Researcher: The surface to be covered spans helices, strands and loops of methylmalonyl-CoA epimerase from Bacillota, and the partner is a 74-residue helical minibinder.

The target is: MFKVLGVDHIGIAVNDLDEVGKFWTEQIGIPCTGKEVVAEQKVETSFNPTPNGSEIELLAATDPTSPIAKFIEKNGGRGGIQHIALRVDNIENAIADLMAKGVKMIDEKPRYGAGGARIAFLHPKATHGVLLEICEHEDR

The starting binder is: SDEEDLAELERNPPIMDTIVSILIQQLKERGIYEPTEENFKQMALEKGWYGERPARRFGRTAHRIYMEQVRAAR

Structure prediction before any mutation:
């Protein structure tokens, strides 16, 4: 069994991390608190936390083979919401419980994502077409 | 049905490409660096996504997407 603690972040694919980040920081008022390159995923991530703890996570490709580059290419050259992440209390328990309920997973075991979080994606057939991540932040 | 689920996924290329990219990485972790249609089919079967026939179709589609990514990287 597991508990959803809240929406952890909304991942947004962007063409230009600095240009889009400037919009969120200067127009919307959600400052960037850091950036991270996740080399294994070929993504550079900008972290833009909202006051209540959920975060806007901007995702730019580091090279043309990145899933973010492919997302944008297939999305008519535009960015967009790429995934939604739910924060859970225990990701191993969450994966096990979801699988026991017949929910199809893309990741059957946790892997590392941005910010050191442990993550797993659900298959869109289970989520009615949403690319849904569950994540756990052990050091927060 | 599995066939309808796969068809819905195929009509959403941005999500389909993301899933294939994740599978490519998972296959690399198993020592498979040039995945085949059969490799993608077997991944779908192992994960319980589809039965045999739709898994074979998934494998063909996923492999085509992989080859497009290979060509784009050159």
């Amino acid at each position: 069994m597991f508990k959803v603690l809240g929406v952890d972040h909304i991942g947004i694919a962007v063409n230009d991390l600095d240009e889009v980040g400037k919009f969120w920081t200067e127009q919307i008022g959600i400052p960037c608190t850091g950036k991270e390159v996740v080399a294994e995923q070929k993504v550079e991530t900008s972290f833009n936390p909202t006051p209540n703890g959920s975060e806007i996570e901007l995702l730019a490709a580091t090279d043309p083979t990145s899933p973010i580059a492919k997302f944008i290419e297939k999305n008519g050259g535009r960015g967009g919401i790429q995934h939604i992440a739910l924060r859970v209390d225990n990701i191993e328990n969450a994966i096990a419980d979801l699988m026991a309920k017949g929910v199809k997973m893309i990741d059957e075991k946790p892997r590392y994502g941005a910010g050191g979080a442990r993550i797993a994606f659900l298959h869109p057939k289970a989520t009615h077409g949403v690319l849904l991540e569950i994540c756990e932040h052990e050091d927060r | 049905s599995d066939e309808e689920d796969l068809a819905e996924l195929e009509r959403n290329p941005p999500i389909m490409d993301t899933i294939v990219s994740i599978l490519i990485q998972q296959l690399k972790e198993r020592g498979i660096y040039e995945p085949t249609e059969e490799n993608f089919k077997q991944m779908a079967l192992e994960k319980g996504w589809y039965g045999e026939r739709p898994a074979r179709r998934f494998g063909r589609t996923a492999h085509r997407i992989y080859m497009e990514q290979v060509r784009a990287a050159r």

Modeller: Every structure, gain, loss and tie here is a computational estimate, not a measurement.

Researcher: Binder Q26 hydrogen-bonds to target D107 and the I106 backbone; binder K47 bonds to that backbone too and salt-bridges target E108. Is Q26R+K47N predicted to bind more strongly?

Modeller: No, it appears far weaker, so the start remains the parent, the best design so far. No reliable binding arrangement emerges. Both side chains change length, which may break their bonds, but their effects cannot be separated.

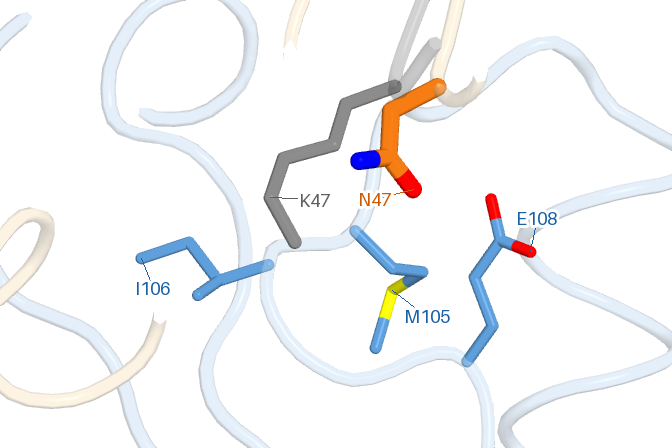
K47N beside target M105, I106 and E108, with the old side chain gray, the new one orange and target residues blue. Only one of the repeated predictions is pictured each time, with dashes for its possible hydrogen bonds; a bond that most other predictions lack is treated as absent in the text.

Researcher: Binder W49, in a loop, lies against target I106 and H123 and hydrogen-bonds to M105 and K125; binder A72 grazes target P64. True or false: W49S+A72G binds less well than the parent.

Modeller: True, far less well by prediction. Its placement becomes uncertain. Losing the large ring is the likelier cause, though glycine could also loosen helix 4.

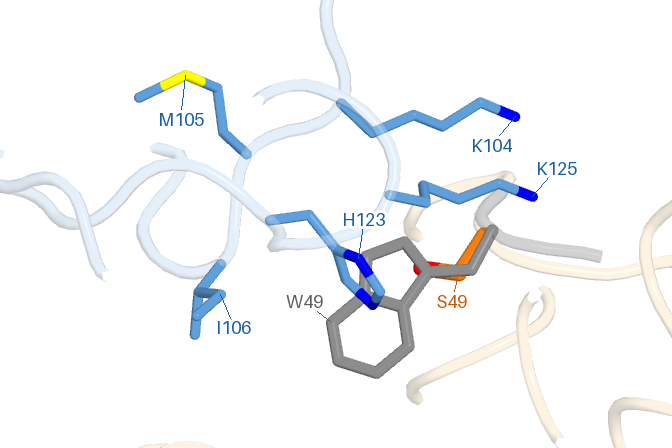
W49S beside target M105, I106, H123 and K125.

Researcher: Binder D17, in helix 2, contacts target K70, while binder Q69, in helix 4, brushes target T65 and K70. Should D17W+Q69R bind worse than the parent?

Modeller: No, it is predicted to bind better and becomes the parent. W17 covers target T65, P67 and K70. R69 meets target K42 and T65 and bonds to the E40 backbone, while binder Q25 gains a bond to target Q41. Together these may outweigh repulsion between R69 and target K42.

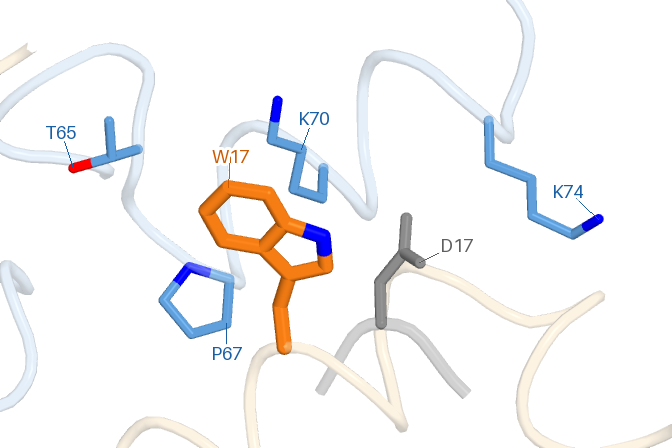
D17W beside target T65, P67, K70 and K74.

Researcher: Binder loop residue N12 only skims target K74. Is N12F a predicted improvement?

Modeller: No, a large step backward. The binder has no dependable placement, which so slight an original contact does not explain.

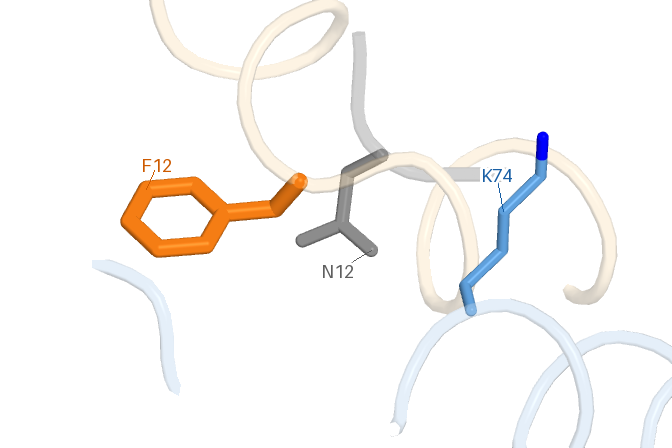
N12F beside target K74.

Researcher: Binder D5, in helix 1, salt-bridges target K125. Is D5W predicted to be the better binder?

Modeller: No, predicted worse. W5 rests against target P124 and K125, but that contact apparently cannot replace the charge pairing.

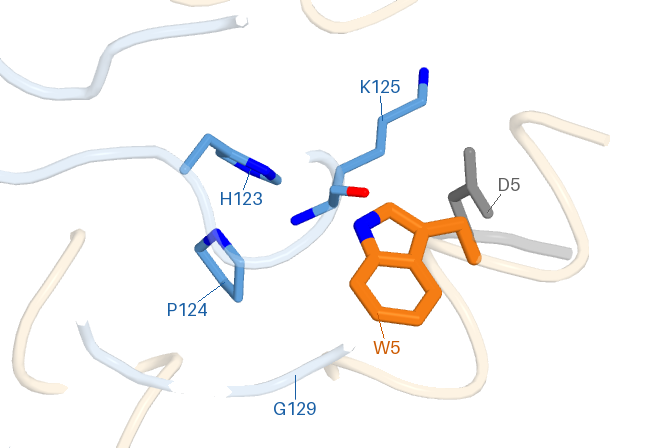
D5W beside target H123, P124 and K125.

Researcher: Binder Q25, in helix 2, touches target E40 and hydrogen-bonds to Q41. Is Q25E predicted to bind more strongly?

Modeller: Yes, it appears stronger, and the change carries forward. E25 still touches the like-charged target E40 and loses the hydrogen bond, so the contacts leave this gain unexplained.

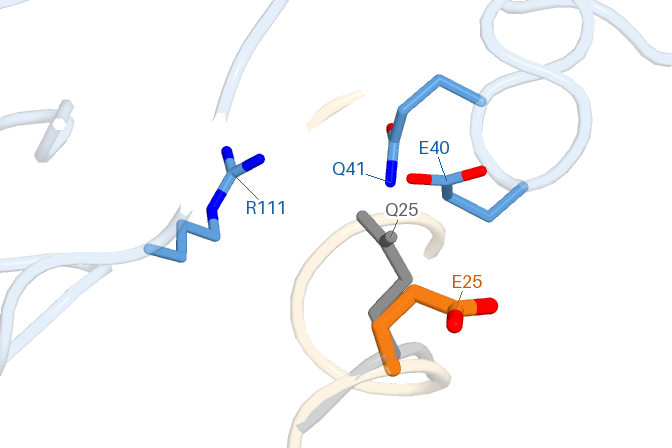
Q25E beside target E40, Q41 and R111.

Researcher: Binder Q26 bonds to target I106 and D107, and binder W49 engages target M105, I106, H123 and K125. True or false: Q26I+W49L falls short of the parent.

Modeller: True, predicted binding is far weaker. No trustworthy complex emerges. Both replacements are hydrophobic and unable to make side-chain hydrogen bonds, a plausible problem at either position.

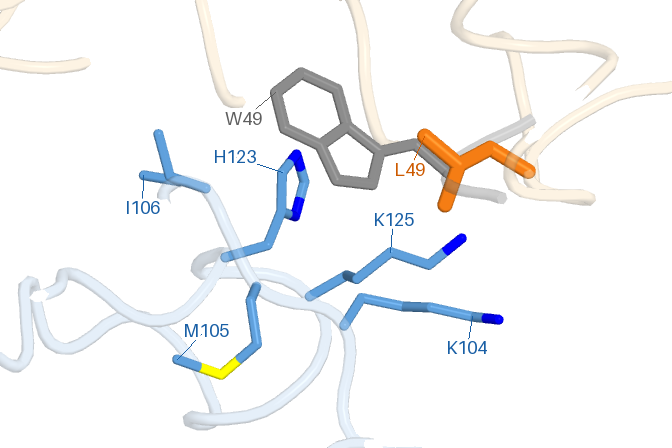
W49L, laid onto the earlier design's pose, beside target M105, I106, H123 and K125.

Researcher: Binder P14, in the loop before helix 2, sits against target K70, F71 and K74. Should P14L bind worse?

Modeller: Yes, the prediction is much worse. L14 keeps target F71 and reaches Q82 but leaves the lysines, and binder R11, T18 and E25 lose contacts. Proline's rigidity may position the loop and the adjoining helix.

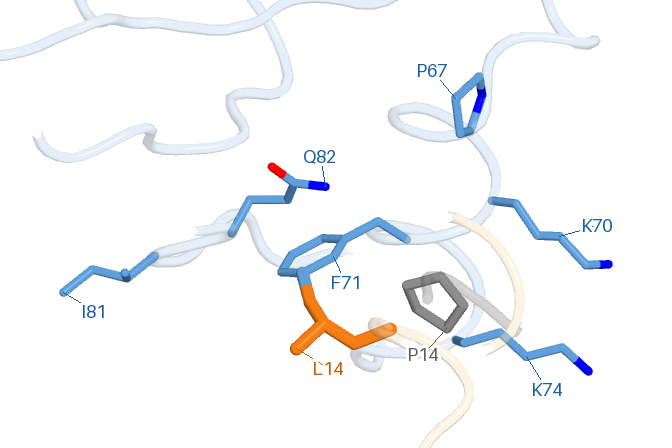
P14L beside target K70, F71, K74 and Q82.

Researcher: Binder S21, in helix 2, lightly contacts target Q41 and P67. Is S21V a predicted improvement on the parent?

Modeller: No, roughly equal, so serine stays. Valine fits against both residues and binder R69 bonds to the target T65 backbone, but binder T18 loses target P67. The effects may cancel.

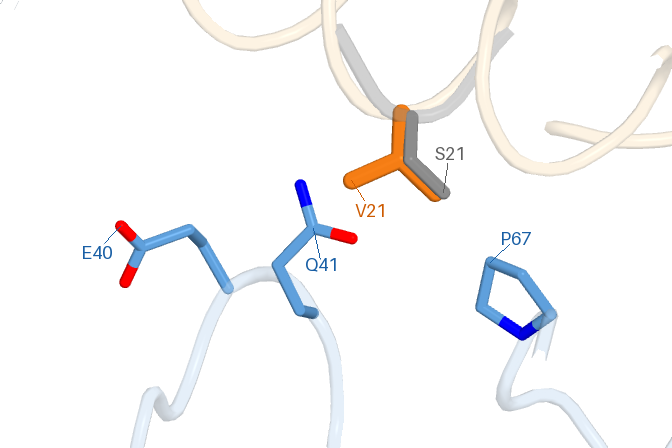
S21V beside target E40, Q41 and P67.

Researcher: Binder W17 covers target T65, P67 and K70. Is W17Y predicted to be the better binder?

Modeller: Yes, predicted better, making it the parent. Tyrosine keeps those contacts, binder S21 bonds to target Q41, and binder P13 and E68 reach target K70 and T65 respectively. The smaller ring perhaps lets its neighbours settle closer.

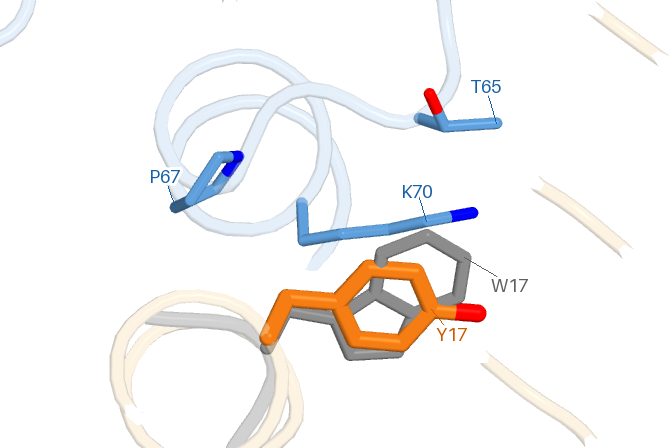
W17Y beside target T65, P67 and K70.

Researcher: In this parent, P14 still meets target K70, F71 and K74. Is P14L predicted to bind more strongly here?

Modeller: No, it appears far weaker. Leucine again contacts target F71 and Q82, while binder Y17 and E68 lose target T65, and binder T18 loses target P67. This again suggests that proline organizes its surroundings.

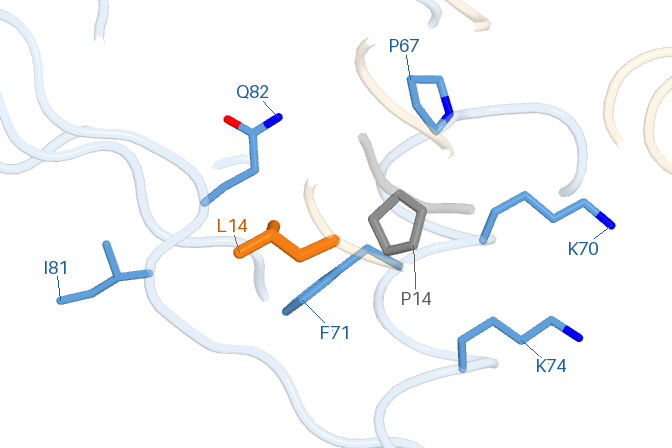
P14L beside target P67, K70, F71, K74 and Q82.

Researcher: Binder W49 lies against target I106 and H123 and bonds to M105 and K125. True or false: W49N alone weakens binding.

Modeller: True, greatly, as modelled. The binder cannot be placed reliably. Asparagine can donate hydrogen bonds, so tryptophan's reach and broad ring probably matter.

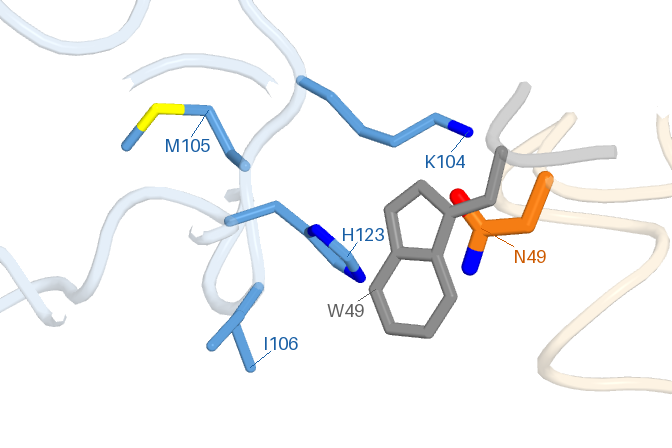
W49N beside target K104, M105, I106 and H123.

Researcher: Binder L9, in helix 1, grazes target H123 and P124. Should L9I bind worse than the parent?

Modeller: No, it is predicted about the same, and leucine stays. I9 settles against target P124, perhaps offsetting hydrogen bonds lost by binder S21 and G48.

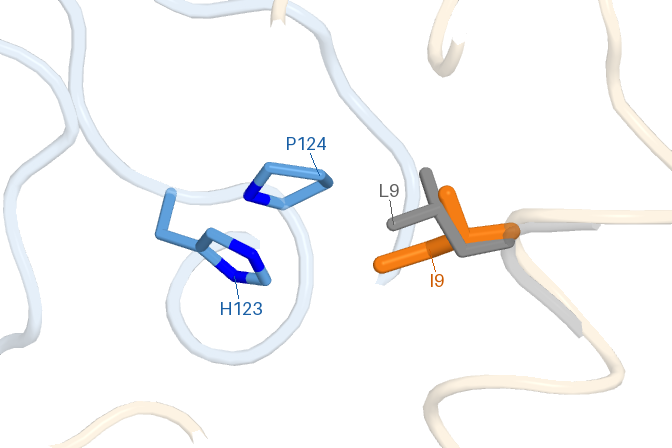
L9I beside target H123 and P124.

Researcher: In helix 2, binder T18 contacts target P67 and L131, and binder I22 contacts target I106, R111 and F121. Is T18I+I22F a predicted improvement?

Modeller: No, a big step backward, without a convincing bound arrangement. Larger side chains may crowd this face of the helix, though either change could be responsible.

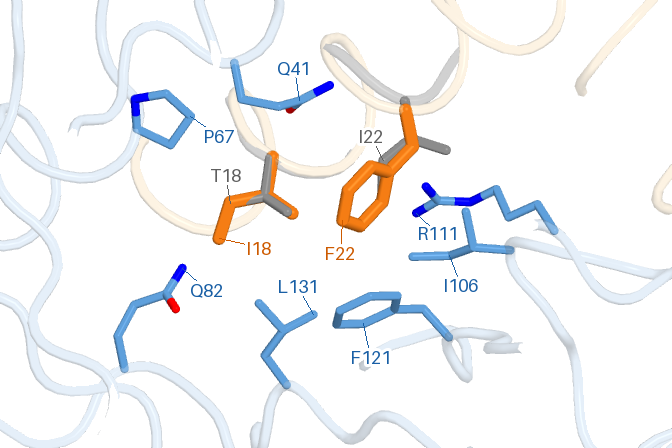
T18I+I22F beside target P67, I106, R111, F121 and L131.

Researcher: Binder D5 pairs with target K125, and binder Q26 bonds to target I106 and D107. Is D5L+Q26M predicted to be the better binder?

Modeller: No, predicted far worse, and its position is unresolved. Nonpolar replacements presumably forfeit the salt bridge and hydrogen bonds; the share of each is unknown.

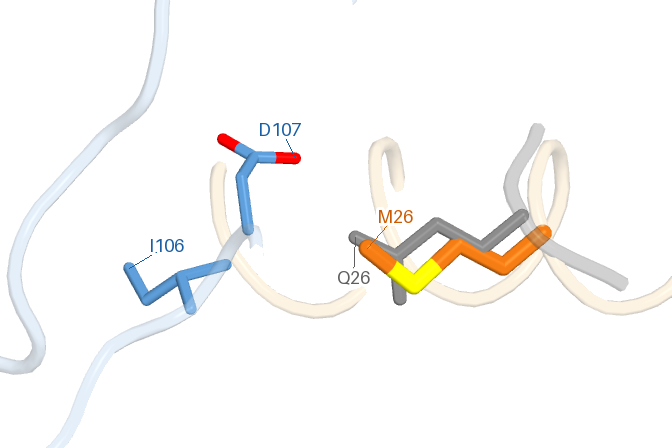
Q26M beside target I106 and D107.

Researcher: In the binder loop, N12 skims target K74 and I15 touches target P124. Is N12F+I15F predicted to bind more strongly?

Modeller: Yes, it appears stronger, and both changes are kept. The F12 backbone bonds to target K74, and F15 spans target F71, P124 and L131. Binder T18 bonds to target Q82 and binder I19 reaches target H123, although binder D2 loses its salt bridge and P13 and P14 leave target K70. Filling that hydrophobic patch plausibly helps. However, I15F is never tried alone, and N12F fares badly alone in an earlier parent, so the credit belongs to the pair.

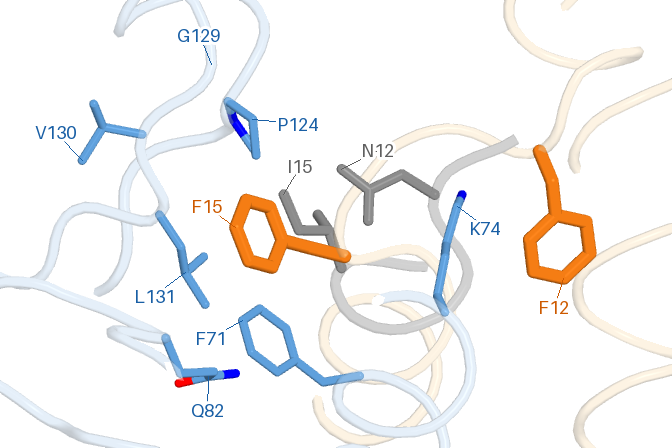
N12F+I15F beside target F71, K74, Q82, P124 and L131.

Researcher: Which design is best overall?

Modeller: The one carrying N12F+I15F+D17Y+Q25E+Q69R, predicted to be far better than the start, with a confidently modelled interface.

Its sequence is: SDEEDLAELERFPPFMYTIVSILIEQLKERGIYEPTEENFKQMALEKGWYGERPARRFGRTAHRIYMERVRAAR

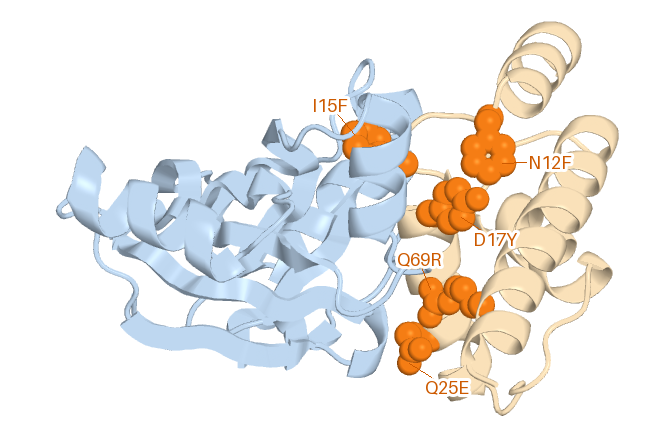
The final complex, with the target pale blue, the binder pale orange and side chains differing from the start as orange spheres.

Researcher: What does this target want from a binder?

Modeller: The predictions favor aromatic rings in particular places: binder W49 against target I106 and H123, tyrosine over tryptophan at binder position 17 against target P67 and K70, and binder F15, accompanied by F12, across target F71, P124 and L131. On helix 2, the smaller T18, I19 and I22 cover target L131, I106 and F121.

They also favor keeping polar partners: acidic binder D5 for target K125, and binder Q26 and K47 for the target loop from I106 to E108. Binder E25 helps for unclear reasons, and the support for Q26, K47 and R69 comes only from combined changes. The predictions argue against shrinking binder W49, replacing P14 with leucine, enlarging T18 and I22 together, adding F12 alone, or trading the D5 salt bridge for hydrophobic bulk.